Q: The target is holo-[acyl-carrier-protein] synthase from bacteria: MTLGIGNDIIEIERIQANIKKYGQRFLNRVFTKNEQIYCLNRKMPALHLAGRFAAKEAVVKALGTGFSQGISWLDVEILNDANGKPYVSISPLLTQLFASPKLLISISHCHHYATAFAVWSS

The starting design is a 68-residue minibinder: SRREINLEKLKNAALDVAIHVDLGGSEEEKAKAMDAFREALKEVDESDYDENIKEALRYYEFWERQRQ

Backbone model:
């Protein structure tokens, strides 16, 4: 059963501009250490970071909260499995609030945009 | 120190304003970021503002005018 869906689209250039302007403070505010290590080791870091940003937004939209009620970008972590497929890891706060929600994501990008889709299922 | 703590809170609030303005956010998320920024401004002397705080202040002032 689908309990919620969410999607988001973001301009990759806006991510790049925030990195340039705010540096490590921006990265630490939005992305976990694991996410930063993975993305910054890619050929196009801003593209991968934009995908993760869109995925975090999509997840909290699917949960119906947005980043509210003490929920931050760091409560949603986008990781990659051994085959490179992205998946969601959530904080203890989100696990408690939603009774261990099952979340699925998909991330796509083109030259200028990254987009993500999230499904909250039972 | 309290001065340093308050300045760090203001810097973080300014960043949140910038993130929601530049990267998109619901009107609710923007409003919460703007409210937190307004509260943090009360505890920091204007002489401590950096350029990022000043830019967030410009976003805040524009946002306030649109609500009137």
């Amino acid at each position: 059963m689908t309990l919620g869906i969410g999607n988001d689209i973001i301009e990759i250039e806006r991510i790049q501009a925030n990195i340039k302007k705010y540096g490590q403070r921006f990265l630490n505010r939005v992305f976990t250490k694991n996410e930063q290590i993975y993305c910054l080791n890619r050929k196009m870091p801003a593209l991968h970071l934009a995908g993760r940003f869109a995925a975090k937004e999509a997840v909290v939209k699917a949960l119906g909260t947005g980043f509210s009620q003490g929920i931050s970008w760091l409560d949603v972590e986008i990781l990659n499995d051994a085959n490179g497929k992205p998946y969601v890891s959530i904080s203890p706060l989100l696990t408690q609030l939603f009774a261990s929600p099952k979340l699925l994501i998909s991330i796509s990008h083109c030259h200028h945009y990254a987009t993500a889709f999230a499904v909250w299922s039972s | 120190s309290r001065r340093e703590i308050n300045l760090e809170k203001l810097k973080n609030a300014a960043l949140d304003v910038a993130i929601h303005v530049d990267l998109g956010g619901s009107e609710e998320e923007k409003a919460k970021a703007m409210d937190a920024f307004r509260e943090a401004l009360k505890e920091v002397d204007e002489s401590d503002y950096d350029e990022n705080i000043k830019e967030a202040l410009r976003y805040y002032e524009f946002w306030e005018r649109q609500r009137q």

How does it sit on the target?

A: The structures and binding effects are all computed, not measured, and may be mistaken. The binder's first helix supplies most of the interface. Its Leu15, Ala18, Ile19, His20 and Leu23 cover a surface that includes target Tyr22, Phe26, Phe53 and Trp73, while its Glu8 and Asp16 pair with target Arg25 and Arg29, respectively. The second helix reaches the target loop around Phe67, and the third meets target Lys21 and Tyr22.

Q: Does Leu15Gln in the binder damage the interface?

A: Yes, binding likely suffers. Leu15 lies against target Tyr22, Arg25 and Arg29, and the glutamine variant has no reliable placement. The ring and the arginines' carbon stems probably prefer a nonpolar neighbour. The start remains the working design.

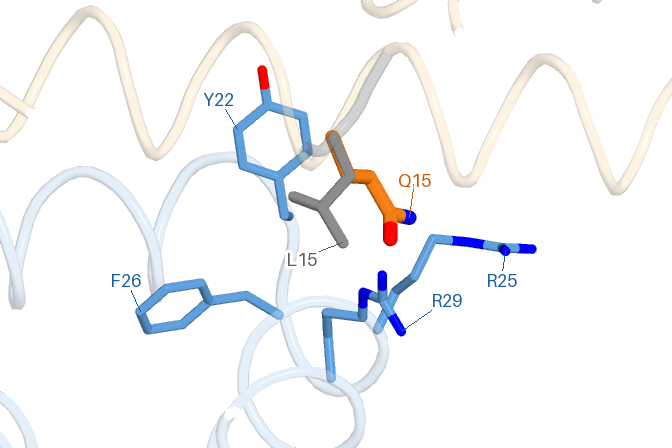
Leu15Gln, overlaid on the earlier pose, with the old side chain gray, the new one orange, and target Tyr22, Arg25, Phe26 and Arg29 blue. Dashes in these pictures mark polar contacts in a single prediction; only those that persist from model to model count as bonds in the text.

Q: Does Asn12Tyr improve affinity?

A: No, predicted affinity drops, so Asn12 stays. This first-helix asparagine hydrogen-bonds to target Arg25. With tyrosine the binding geometry is uncertain, perhaps because the ring cannot reproduce that compact polar contact.

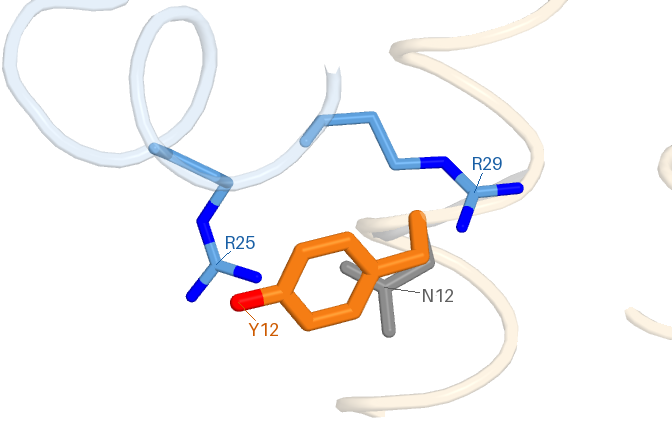
Asn12Tyr, overlaid on the earlier pose, near target Arg25 and Arg29.

Q: Would Leu23Gly strengthen the binder's grip?

A: No, modelled binding stays roughly where it was. Leu23, late in the first helix, nestles among target Ile10, Arg14, Ile15, Phe26 and Phe53. Glycine only grazes target Asp8, Ile9, Ile10 and Phe53. The contacts do not explain why losing that packing costs so little. The working design keeps leucine.

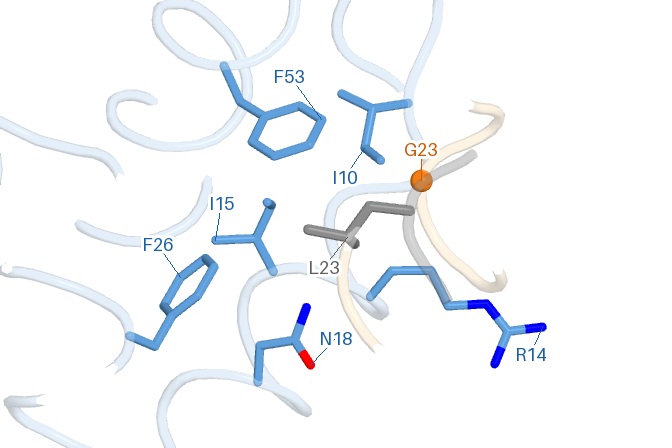
Leu23Gly among target Ile10, Arg14, Ile15, Asn18, Phe26 and Phe53.

Q: Does Leu15Glu harm the interface?

A: Yes, binding is expected to suffer, and Leu15 stays. Its packing against target Tyr22, Arg25 and Arg29 gives way to an uncertain pose. An acid might seem suited to the arginines, but both glutamate and glutamine fare worse, suggesting that hydrophobic contact matters more here.

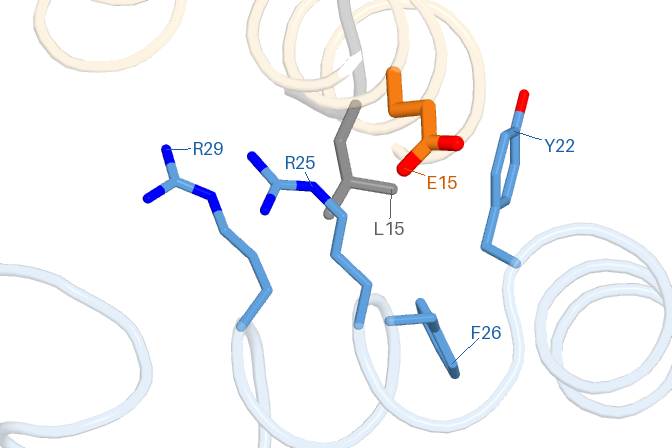
Leu15Glu beside target Tyr22, Arg25, Phe26 and Arg29.

Q: Does Asp22Glu raise affinity?

A: Yes, predicted affinity improves. Asp22, in the first helix, uses its backbone to hydrogen-bond to target Arg14. Glutamate instead hydrogen-bonds to target Asn18 and forms a salt bridge with target Lys21, whose backbone also gains a hydrogen bond from binder Asn52. The extra methylene plausibly brings the acid within reach of its new partners. Glu22 joins the working design.

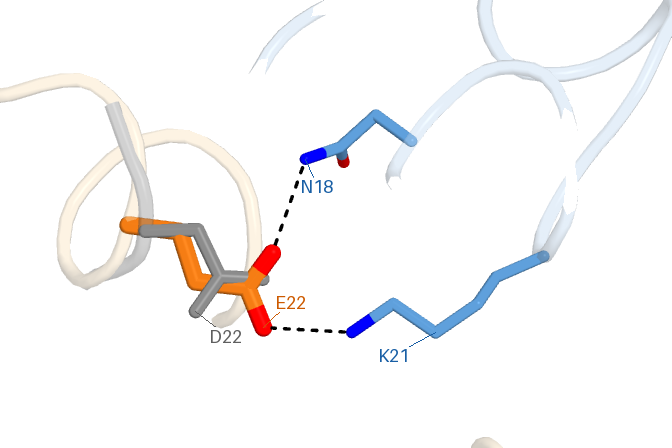
Asp22Glu with target Asn18 and Lys21.

Q: Would Glu29Tyr tighten the grip?

A: No, computed binding is about the same. Glu29, in the second helix, rests against target Phe67 and hydrogen-bonds to its backbone, but lies near the like-charged target Glu57. Tyrosine removes that charge, lies along target Gly66, Phe67 and Ser68, and bonds to the backbone of the latter two. These may be comparable ways of holding the loop. Glu29 stays.

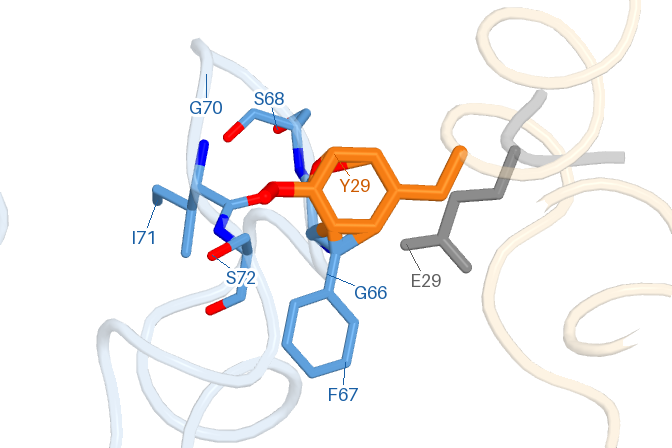
Glu29Tyr near target Gly66, Phe67, Ser68 and Gly70.

Q: Does Glu61Leu damage the interface?

A: No, it likely benefits binding. Neither residue at this third-helix position makes a lasting contact with the target, so contacts cannot explain the gain. Leucine might stabilize the binder's own fold. Leu61 is carried forward alongside Glu22.

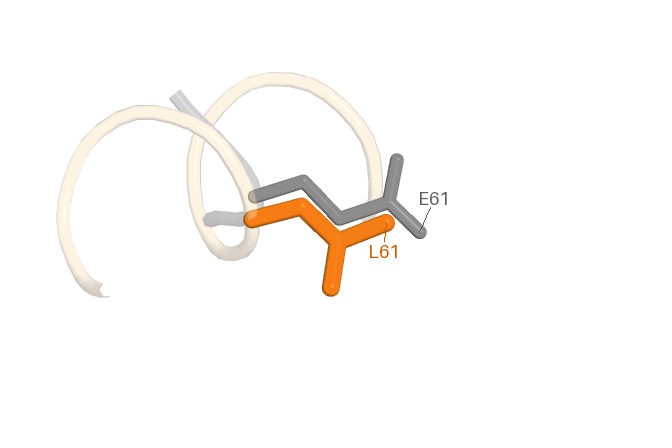
Glu61Leu, with no target residue close enough to be drawn.

Q: Does Asp16Ser improve affinity?

A: No, predicted affinity drops sharply. Asp16 links the first helix to target Arg29 through a salt bridge, and the serine variant cannot be placed with confidence. A short, neutral hydroxyl is probably a poor substitute for that carboxylate. Asp16 stays.

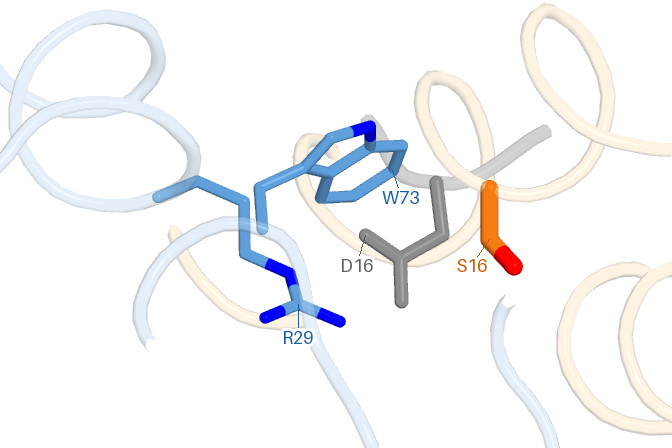
Asp16Ser, overlaid on the earlier pose, beside target Arg29 and Trp73.

Q: Would Glu29Gln strengthen the grip?

A: No, it greatly weakens the modelled grip. Glu29 holds target Phe67, whereas glutamine leaves the pose unresolved. Removing the charge near target Glu57 looks helpful on paper, and neutral tyrosine is tolerated, so charge alone cannot explain the loss. The working design keeps Glu29.

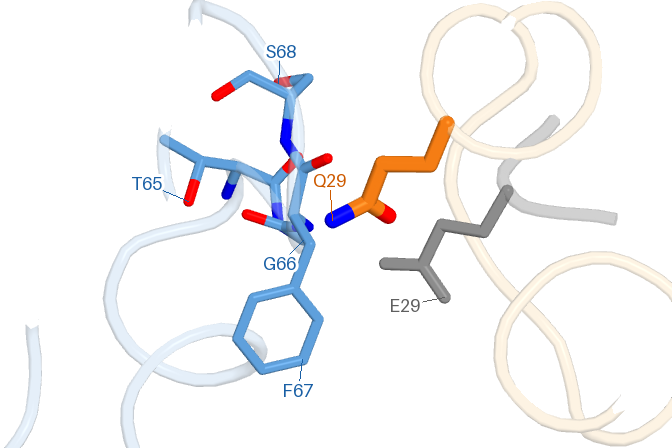
Glu29Gln, overlaid on the earlier pose, near target Thr65, Gly66, Phe67 and Ser68.

Q: Does His20Phe hurt the interface?

A: No, binding likely holds. His20, in the first helix, leans on target Trp73. Phenylalanine keeps that contact and adds target Phe67 without a clear benefit, so either ring seems adequate. His20 stays.

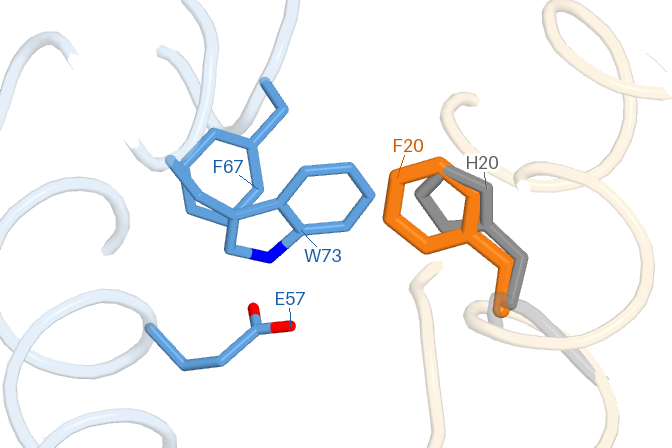
His20Phe with target Glu57, Phe67 and Trp73.

Q: Does Lys32Tyr increase affinity?

A: Yes, computed affinity improves. Lys32, in the second helix, only brushes target Phe67. Tyrosine lies against target Ser68 and Gln69 and hydrogen-bonds to the backbone of target Gly70, so a ring tipped with a hydroxyl appears to suit this loop.

Other shifts may contribute. Binder Asn12, Glu22 and Leu23 gain contacts with target Arg29, Tyr22 and Asn18, respectively, and the charge of binder Lys11 no longer sits close to target Arg25. Binder Leu15 loses a contact with target Phe26, and binder Asn52 loses its bond to target Lys21. Tyr32 joins the working design.

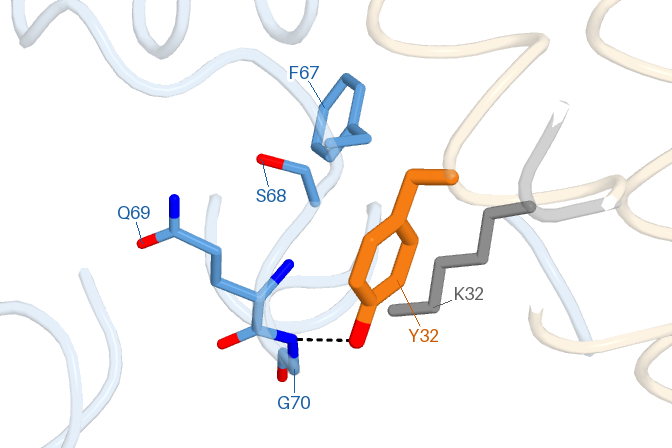
Lys32Tyr beside target Phe67, Ser68, Gln69 and Gly70.

Q: Would Asp16Glu give a firmer grip?

A: No, the predicted grip is far weaker. Glutamate keeps the salt bridge to target Arg29 and adds contact with target Trp73. However, binder Asn12 loses its packing against target Arg29, binder Glu22 and Tyr32 lose their hydrogen bonds to target Tyr22 and Gly70, and binder Lys11 again brings its charge near target Arg25. Taken with serine, this suggests that both charge and length matter. Asp16 stays.

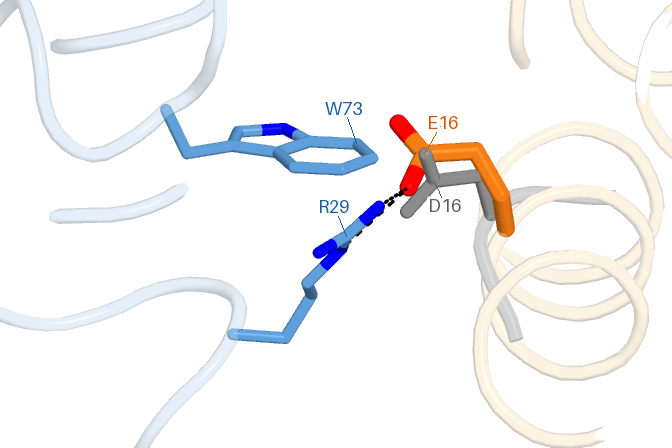
Asp16Glu with target Arg29 and Trp73.

Q: Does Glu29Ala damage the interface?

A: Yes, binding likely suffers. In the working design, Glu29 fits against target Gly66 and Phe67 and bonds to the latter's backbone. Alanine scarcely reaches that phenylalanine. Losing the hold on the loop may outweigh any relief from repulsion by target Glu57, and Glu29 is retained.

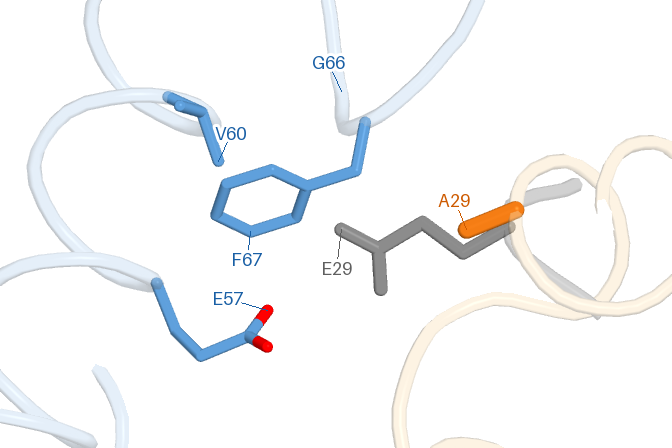
Glu29Ala near target Glu57, Val60, Gly66 and Phe67.

Q: Does Glu55Tyr improve affinity?

A: No, affinity is expected to drop. Glu55, in the third helix, forms a salt bridge with target Lys21, while tyrosine merely rests against it. Binder Glu22 also loses its bridge to that lysine and its hydrogen bond to target Tyr22, so the bulky ring may disturb neighbouring contacts. Glu55 stays.

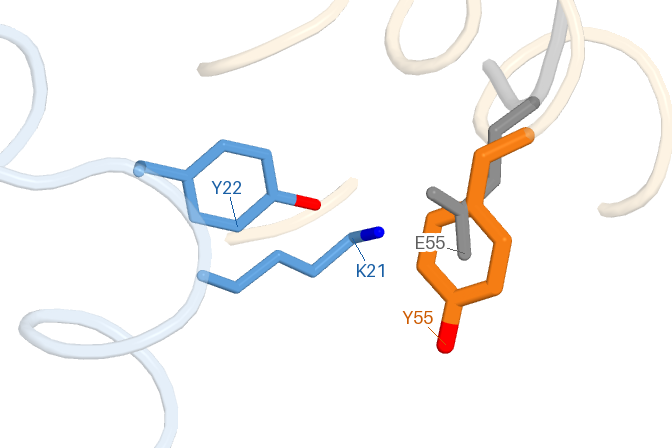
Glu55Tyr beside target Lys21 and Tyr22.

Q: Would Glu55Ile strengthen the grip?

A: No, predicted binding stays roughly level. Isoleucine gives up the bridge to target Lys21 and only skims target Tyr22. That bridge therefore seems dispensable, and the cost of Glu55Tyr more likely comes from disturbing binder Glu22. The working design is unchanged.

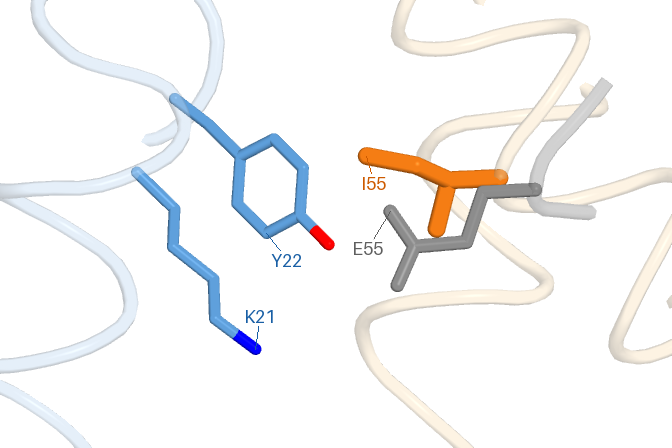
Glu55Ile beside target Lys21 and Tyr22.

Q: Does Asn12Leu harm the interface?

A: Yes, binding likely suffers badly. Asn12 hydrogen-bonds to target Arg25 and now also touches target Arg29, while the leucine variant has no dependable pose. Leucine is similar in size but its side chain cannot hydrogen-bond. Together with Asn12Tyr, this points to a need for a small polar residue. Asn12 stays.

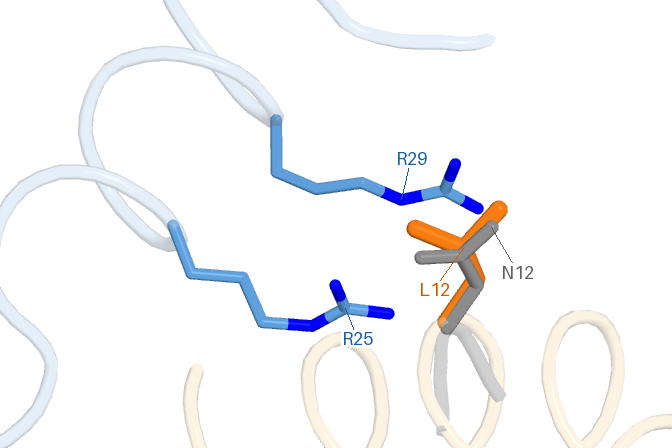
Asn12Leu, overlaid on the earlier pose, near target Arg25 and Arg29.

Q: Which design comes out best overall?

A: The one carrying Asp22Glu, Glu61Leu and Lys32Tyr. Its predicted binding is far better than the starting design's, and its interface is modelled with confidence.

Its sequence is: SRREINLEKLKNAALDVAIHVELGGSEEEKAYAMDAFREALKEVDESDYDENIKEALRYYLFWERQRQ

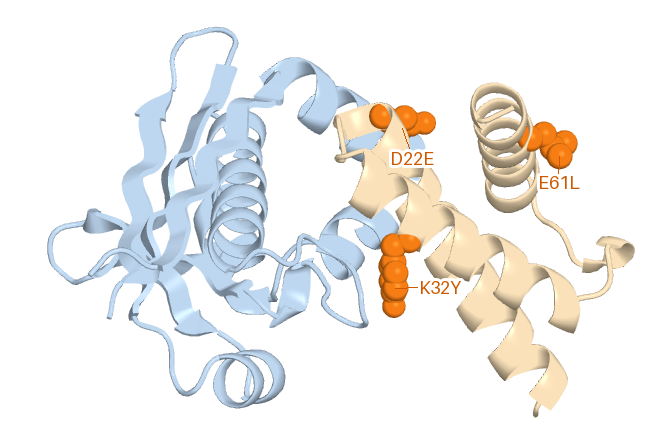
The whole final complex, with the target pale blue, the binder pale orange, and the side chains changed by Asp22Glu, Lys32Tyr and Glu61Leu as orange spheres.

Q: What does this target want from a binder?

A: The predictions favor a helix that meets target Arg25 and Arg29 with a small polar asparagine at binder position 12, a hydrophobic leucine at 15 and a short acidic aspartate at 16. Binder Ile19 covers the target's aromatic patch, though no variant tests it. At binder position 22 they favor the longer glutamate, which reaches target Asn18 and Lys21. Against the target loop from Gly66 to Gly70, they favor tyrosine at binder position 32 and glutamate or tyrosine at 29, although the two tyrosines are untested together. Leucine is preferred at 61, away from the interface.

His20Phe, Leu23Gly and Glu55Ile each make little predicted difference. The edits to avoid in the binder are polar or acidic replacements at 15, leucine or tyrosine at 12, glutamine or alanine at 29, tyrosine at 55, and removing the charge or lengthening the side chain at 16.